# Minibinder substitutions against an Albugo FCP1 homology domain-containing protein

The target is an FCP1 homology domain-containing protein from Albugo.

Target sequence: MDECLIHSIFQHENMFRRYPLYEDSFEILTSEGERAIVNKRPGLDAFLKEAAKSFDLYVFTAGLRVYGEPILDALDPKRTIFKGRFYREDCVWRDGFYLKDLRVVREDLSRVVLVDNNLLSFVLQPRNGIPVPNFIDDANDRALESLTRVLNSLLDCDDVRPHLDHLFRVANCLAEHHLAISVNHELRN

Starting binder: DDDDDDDDDDDFRARLELLNELFSKLMKILWQSDDDDDEFDEDEISEKTAEMFKELNKKMKEAEQ

The two are predicted to dock like this:
Amino acid sequence: MDECLIHSIFQHENMFRRYPLYEDSFEILTSEGERAIVNKRPGLDAFLKEAAKSFDLYVFTAGLRVYGEPILDALDPKRTIFKGRFYREDCVWRDGFYLKDLRVVREDLSRVVLVDNNLLSFVLQPRNGIPVPNFIDDANDRALESLTRVLNSLLDCDDVRPHLDHLFRVANCLAEHHLAISVNHELRN
Amino acid sequence: DDDDDDDDDDDFRARLELLNELFSKLMKILWQSDDDDDEFDEDEISEKTAEMFKELNKKMKEAEQ
């Protein structure tokens, strides 16, 4: 979620600088009293509305519920867009990292896609991933428009995994950098 | 008394953060190269991804010192 669909800038007692505000932003207040400004990736609302016509949408974040819940309540106040919300407590803790196991969504992953900016998010099912660049505040970012075209190309697939693996080669990337091995070879000494 | 500690986890974290940062920069280039007027071309994306991974591997080797 963070740096994928939105970017949050938390306000602390010593943060006196207000950035020239990114135009499509909103403020949240957590249940613990923290304030943050949330920048929306360009075209986010249109992307979610259009994607919901053809996909069952879920949010899966390694973030704490205390931060994620007010953000998602602002993005989907009527709870009509996302069919489920998964937070840090839904992740798998492994070797100091929170990993996303897509099987919390369904057992058969032939038609499940994870969109994420973080390679760790793909470690458990690397062939189900669509990597997107980080978003912070670039108003000229067009990643969600391109993502819509990729997602639409998947609608006719019986199994997305060979297709996504051909396009983005995430499994090869993880293997070359020893990330897949680290998950499978814990405590090999 | 035990000299086996977990300092390798800190090096692994730092390497992973760098990898993810470089990957994101290269993904930005990949996603920007598709203008809205062009048709979606899977083979072109796959070839650019392969070139991107060669560059990623090169930069990671340079940073391992």

All structures and binding outcomes described here come from computation, and none has been measured.

## Round 1: L19Y + A50R + N57H

What L19Y + A50R + N57H does to predicted binding is weaken it. In the starting design, binder L19 rests against target L119 and H177, A50 against target R169, and N57 hydrogen-bonds to target E176 and H177. The variant has no reliable pose, so any explanation is tentative, but an arginine beside target R169 could be repelled. The starting design remains the reference, the best design so far.

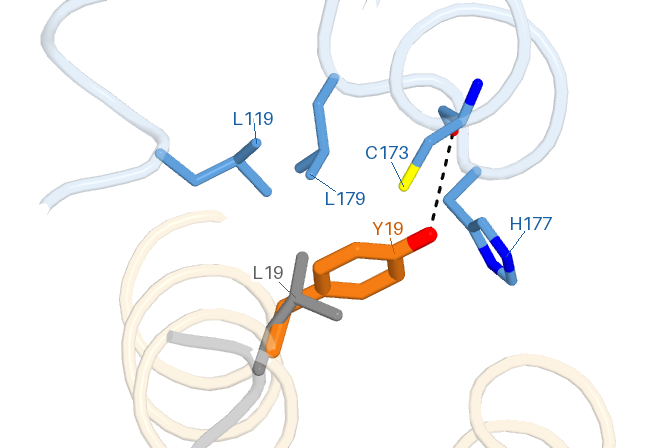
L19Y near target L119, C173 and H177, with the old side chain gray, the new one orange and target residues blue. Only one of the repeated predictions is pictured each time, with dashes for its possible hydrogen bonds; the text follows the consensus of the predictions, so the two can differ.

## Round 2: N20Q + M27L + S46Y

In terms of computed binding, N20Q + M27L + S46Y is neither a gain nor a loss. Binder Q20 adds a hydrogen bond to the backbone of target N117, and L27 reaches target V132. Binder Y46 lies against target H166 and R169 but makes fewer hydrogen bonds than serine, and binder K28 loses its salt bridge to target D138. These changes may cancel, and none is kept.

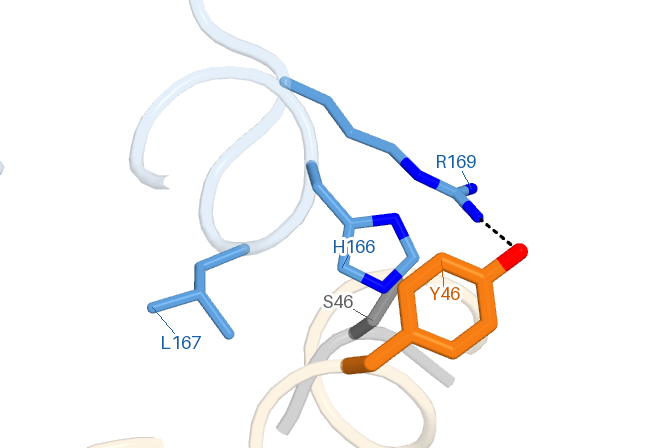
S46Y beside target H166, L167 and R169.

## Round 3: L16I + I45V + A50E

Against the reference, L16I + I45V + A50E likely ties on predicted binding. Both hydrophobic swaps preserve their contacts: binder I16 with target F97, L120 and L179, and binder V45 with target L167. The new glutamate forms a salt bridge with target R169, without evident net benefit. The reference stays.

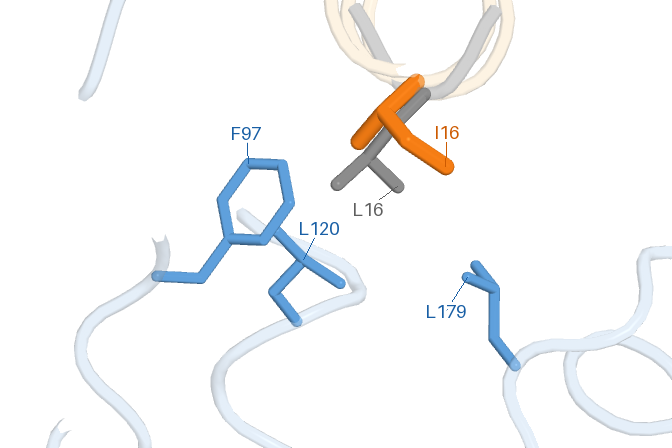
L16I among target F97, L120 and L179.

## Round 4: F12Y + D34L + A50D

Swap in F12Y + D34L + A50D and the design ends up a stronger predicted binder. Binder D34 only grazes target S146, whereas L34 hydrogen-bonds through its backbone to target R149. Binder D50 pairs with the positive charge of target R169, while Y12 loosens the packing against target F97 and L179. Leucine suits a helix better than aspartate and may help position the backbone, but no substitution is isolated. All three enter the reference.

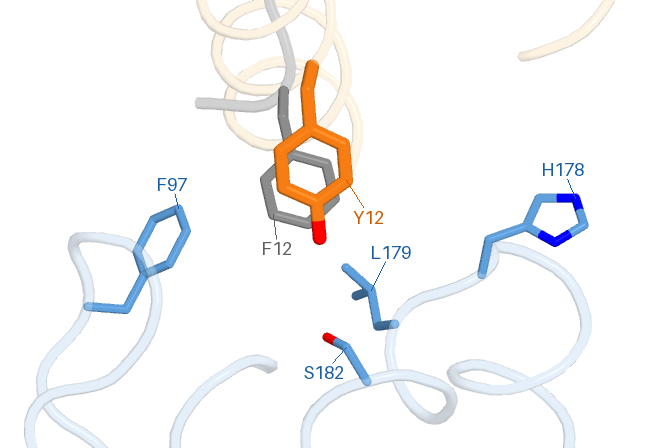
F12Y near target F97, H178 and L179.

## Round 5: L34Q + F40M + I45M + L56N

Versus the reference, the L34Q + F40M + I45M + L56N variant is predicted to be a much weaker binder. It alters binder F40, which sits on target R149, V150 and S153, and binder I45, which touches target L167, while making two leucines polar. Disrupted hydrophobic packing is plausible, but the variant cannot be placed with confidence, leaving the cause open. It is dropped.

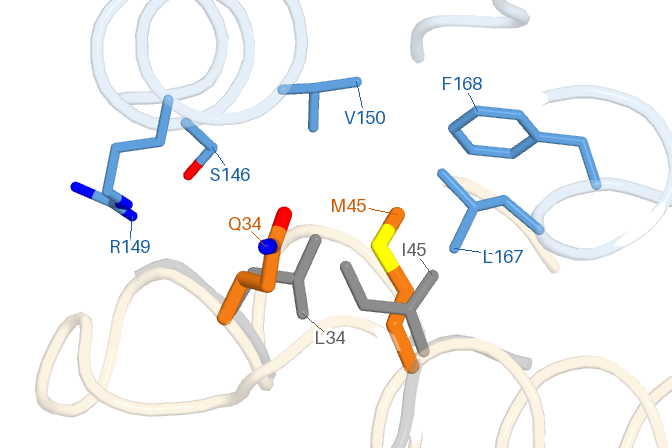
I45M and L34Q with target S146, R149, L167 and F168.

## Round 6: D35A + D36E + S46A + F53M

What D35A + D36E + S46A + F53M does to modelled binding is strengthen it. Binder A35 bonds through its backbone to target R142 and S146, and position 36 stays peripheral. Binder A46 gives up serine's hydrogen bonds but still touches target H166, while M53 keeps target C173 and leaves R169. Binder L30 gains packing with target F168, and T49 with target L167 and R169. The helix-favoring alanines may help seat both helices. All four substitutions are carried forward.

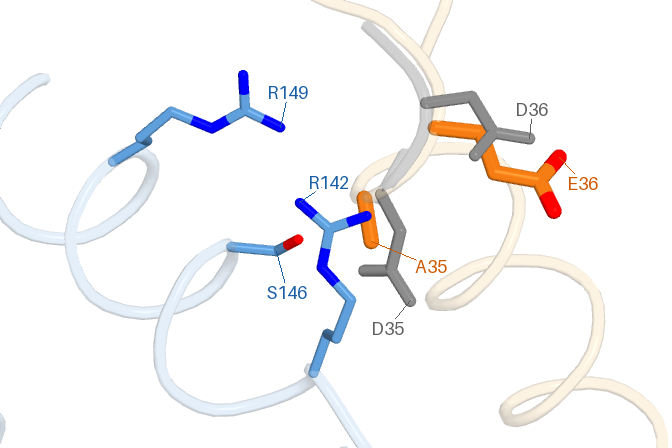
D35A and D36E beside target R142, S146 and R149.

## Round 7: N20R + F23N + A46P

In terms of predicted binding, N20R + F23N + A46P is a step backward from the reference. Binder F23 spans target L119, P131 and C173, but N23 reaches only L119. Binder R20 bonds to target N118 instead of the L119 backbone. A polar amide on a hydrophobic patch may be costly, as may a proline within the binder's second helix. The set is discarded.

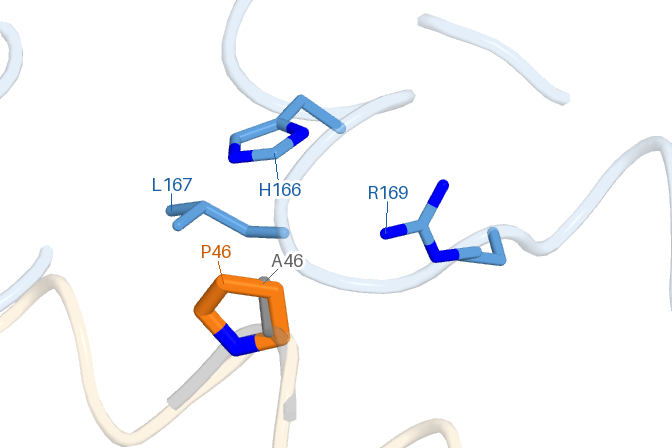
A46P next to target H166, L167 and R169.

## Round 8: R15L + I45V + M60Q

Against the reference, R15L + I45V + M60Q likely loses on computed binding. Binder position 15 has no stable partner before or after, V45 still meets target L167, and Q60 still meets target H177. The contacts do not explain the loss, and the reference is unchanged.

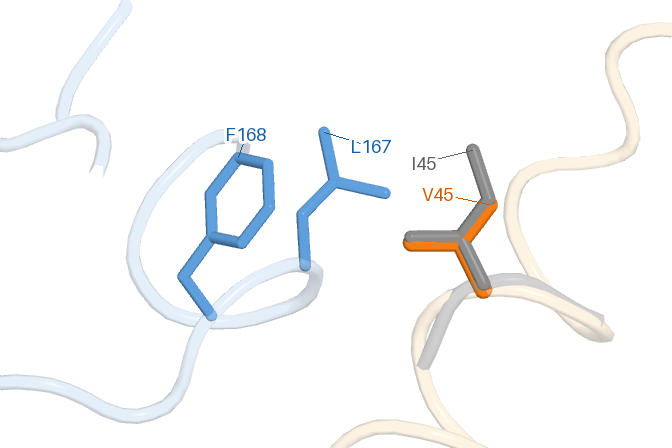
I45V beside target L167 and F168.

## Round 9: F40L + E42Y + A46I

Swap in F40L + E42Y + A46I and the design is expected to bind much like the reference. Binder L40 keeps target V150 but loses R149 and S153. Binder Y42 picks up target S153 in place of a hydrogen bond to H163, and I46 extends to target L167. The larger side chains may compensate for the smaller one. Nothing is carried forward.

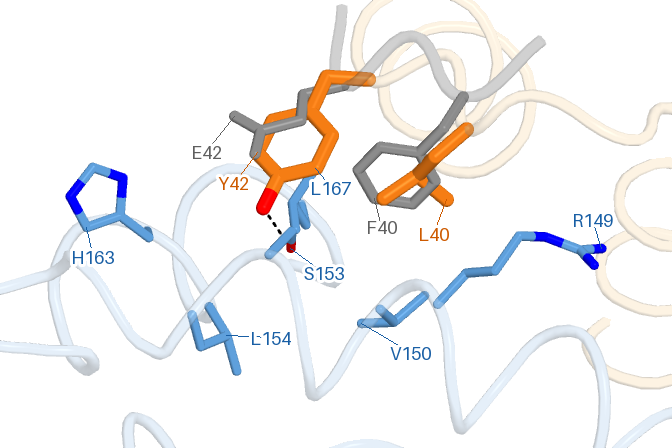
E42Y and F40L with target V150, S153, H163 and L167.

## Round 10: R15E + L16V + D38L

Versus the reference, the R15E + L16V + D38L variant is modelled as about an equally good binder. Binder V16 stays on target F97 and trades L179 for L120. Binder position 15 remains without a steady contact and position 38 only brushes target R149, which may be why the charge changes are tolerated. The reference holds.

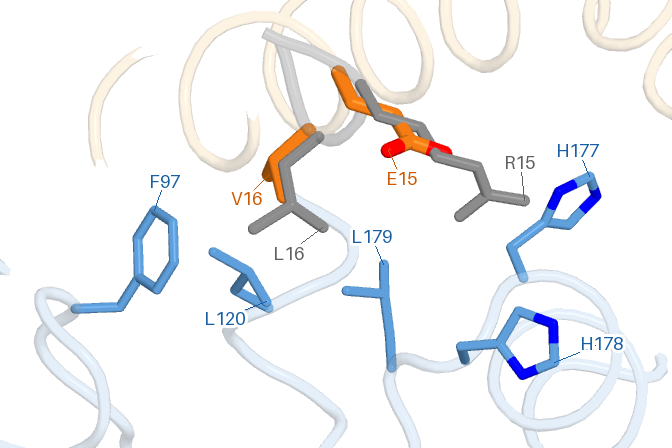
L16V and R15E near target F97, L120, H177 and L179.

## Round 11: F23L + D43N + T49M

F23L + D43N + T49M leaves predicted binding about as it is. Binder M49 retains target F168 but loses threonine's hydrogen bond to the target L167 backbone, and N43 stays marginal. Binder L23 touches only target L119, as asparagine does in round 7, which hints that hydrophobic character matters more here than reach. The variant is not kept.

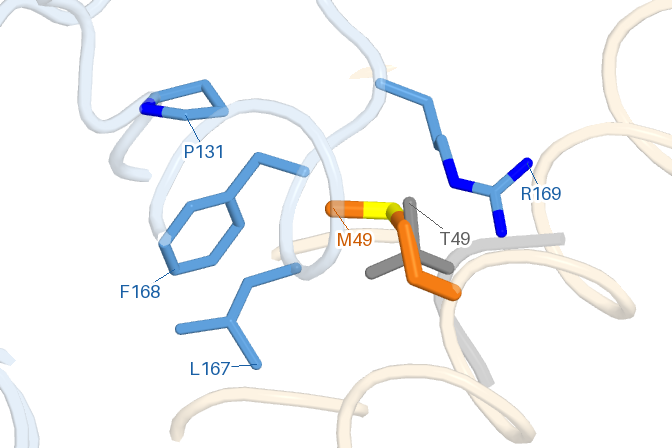
T49M among target L167, F168 and R169.

## Round 12: W31F + D37E + E42P

In terms of predicted binding, W31F + D37E + E42P is an improvement over the reference. Binder W31 occupies a largely hydrophobic pocket and hydrogen-bonds to the backbone of target P131. Phenylalanine loses that bond and contact with target I130, V150 and F168, but gains target A143 and bonds through its own backbone to target S146.

Binder E37 keeps its backbone bond to target R149, binder D38 adds another, and P42 leans on target H163. The smaller ring may let the neighboring backbone settle, and proline often suits the start of a helix, though their contributions cannot be separated. All three join the reference.

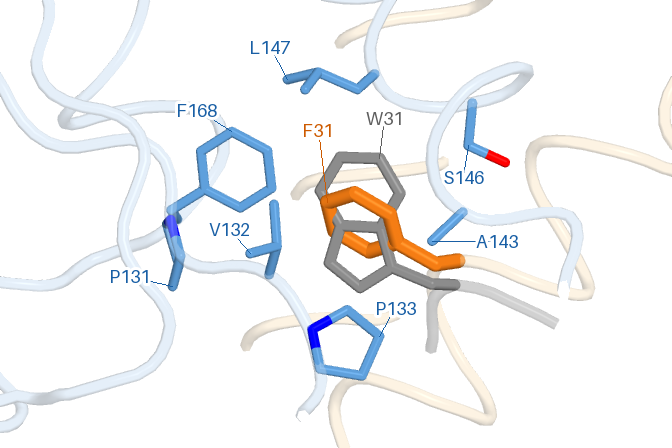
W31F among target P131, P133, A143, S146 and L147.

## Round 13: F23M + A35D + M60T

Against the reference, F23M + A35D + M60T likely ties on modelled binding. Binder M23 keeps a hydrophobic contact with target L119, and T60 stays on target H177. Binder D35 gains a salt bridge to target R142 but sits close to the negative target E145, so attraction and repulsion may offset each other. The reference stays.

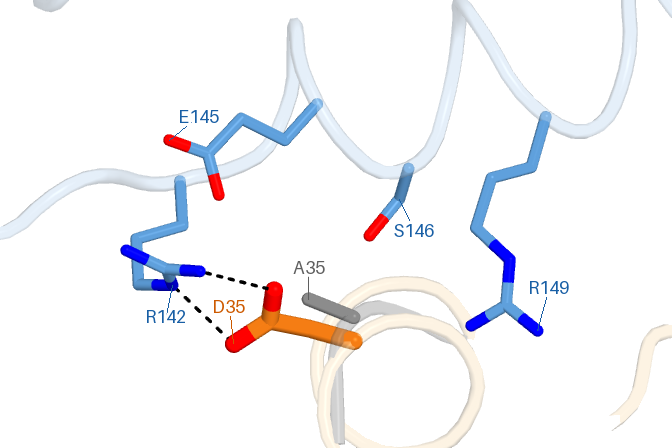
A35D near target R142, E145 and S146.

## Round 14: Y12R + R13Y + D50N

Swap in Y12R + R13Y + D50N and predicted binding ends up level with the reference. Binder R12 and Y13 both still touch target F97, and a hydrogen bond to the backbone of target D95 replaces one to G96. Binder N50 loses the salt bridge to target R169, suggesting, along with round 3, that this pair is not decisive. None is adopted.

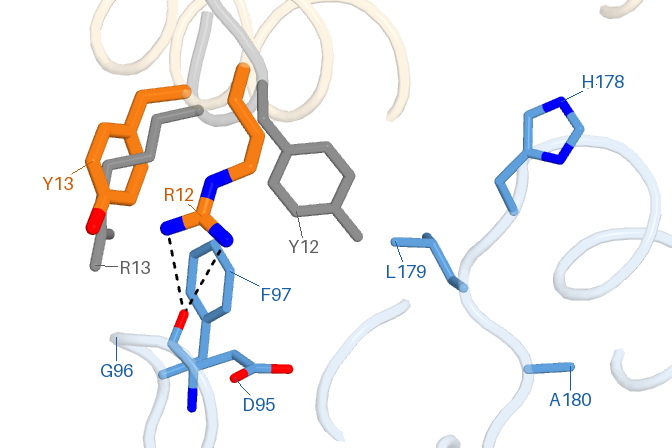
Y12R and R13Y beside target D95, G96 and F97.

## Round 15: L16W + S24N + M27N + E39Q

Versus the reference, the L16W + S24N + M27N + E39Q variant is computed to bind about equally well. Binder W16 reaches further, adding target L119, V123 and L174, and N24 adds a bond to the target N117 backbone. Binder N27 exchanges packing on target P131 and P133 for a hydrogen bond, while Q39 stays peripheral. Burial gained at one site may be lost at another. The reference is retained.

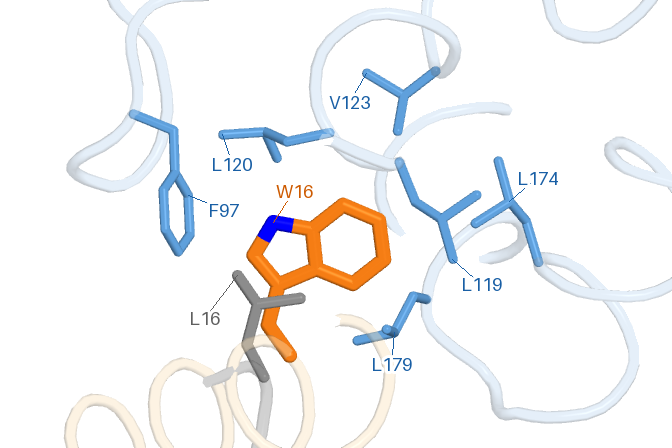
L16W among target F97, L119, L120, V123, L174 and L179.

## Round 16: F31P + E37K + P42A

What F31P + E37K + P42A does to expected binding is weaken it sharply. Binder P31 loses the ring's contacts with target P131, V132 and L147. Binder K37 preserves the backbone bond to target R149, and A42 only skims the target. The likeliest cause is proline, which both underfills the pocket and can distort the first helix, although it is not tested alone. The set is dropped.

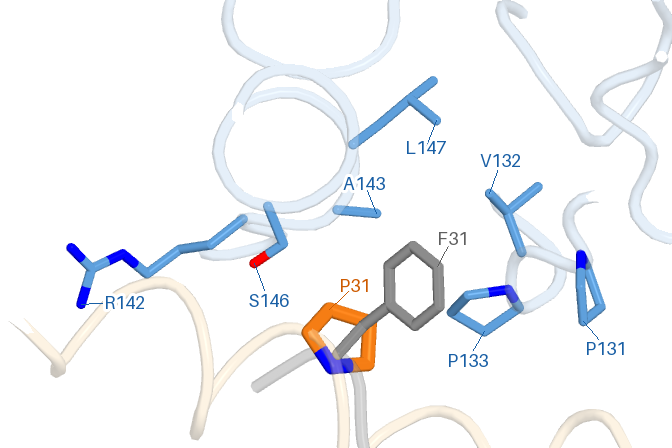
F31P with target P131, V132, P133, A143 and L147.

## Round 17: L30I + E36L + F40R

In terms of computed binding, L30I + E36L + F40R is a step back from the reference. Binder I30 loses target F168, R40 loses the patch formed by target R149, V150 and S153, and L36 remains peripheral. The F168 contact also disappears in the ties of rounds 9 and 11, so suspicion falls more on placing a positive charge near target R149. The reference stands.

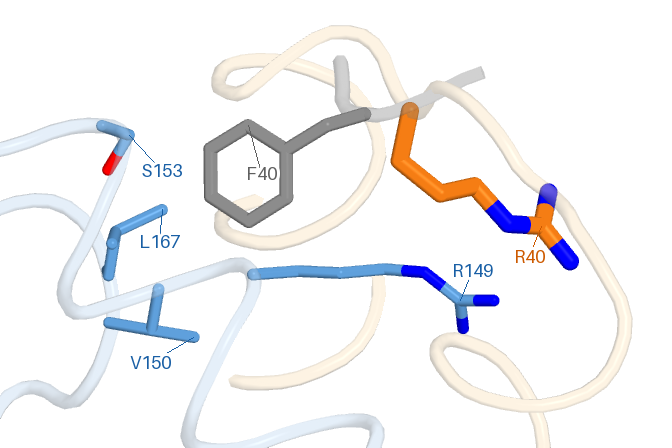
F40R near target R149, V150 and S153.

## Round 18: F23Y + A35V + L56Y

Against the reference, F23Y + A35V + L56Y is predicted to lose heavily on binding. Binder Y23 keeps its packing and adds a hydrogen bond to the target F168 backbone, and Y56 stays on target H177. However, binder V35 loses its backbone bonds to target R142 and S146, F31 leaves target P131, and L16 leaves target F97. The added hydroxyl may shift the helix, or valine may destabilize its end, but the contacts do not single out a cause. Nothing is kept.

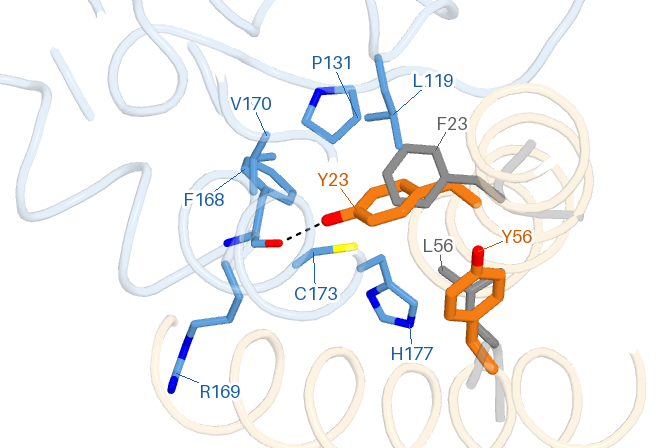
F23Y and L56Y with target L119, P131, F168, C173 and H177.

## The combined substitutions

The best design is the reference from round 12, predicted to bind far better than the start and with a confidently modelled interface. It carries F12Y + W31F + D34L + D35A + D36E + D37E + E42P + S46A + A50D + F53M.

Final binder: DDDDDDDDDDDYRARLELLNELFSKLMKILFQSLAEEDEFDPDEIAEKTDEMMKELNKKMKEAEQ

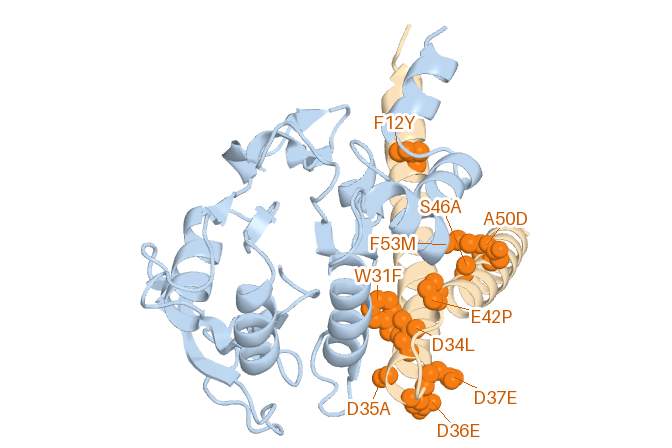
The final complex, with the target pale blue, the binder pale orange and side chains that differ from the start as orange spheres.

## What this target wants from a binder

The predictions favor a hydrophobic face spread over two helices, though every preference is inferred from grouped substitutions. On the first helix, they favor phenylalanine at binder position 31, in the pocket around target P133 and L147, and a nonpolar residue at 23 against target L119. Binder position 16, near target F97, accepts hydrophobic side chains from valine to tryptophan. Leucine at binder 34 and alanine at 35 accompany backbone hydrogen bonds to target R142, S146 and R149.

In the binder's loop, phenylalanine or leucine at 40 covers target V150. On the second helix, the favored design has P42 on target H163, A46 on target H166, I45 and T49 on target L167, and M53 on target C173. The salt bridge from binder D50 to target R169 appears optional.

The predictions disfavor sets that put proline at binder 31 or 46, asparagine or tyrosine at 23, or arginine at 40 or 50, beside the target's own arginines. Extra contacts alone do not reliably improve predicted binding.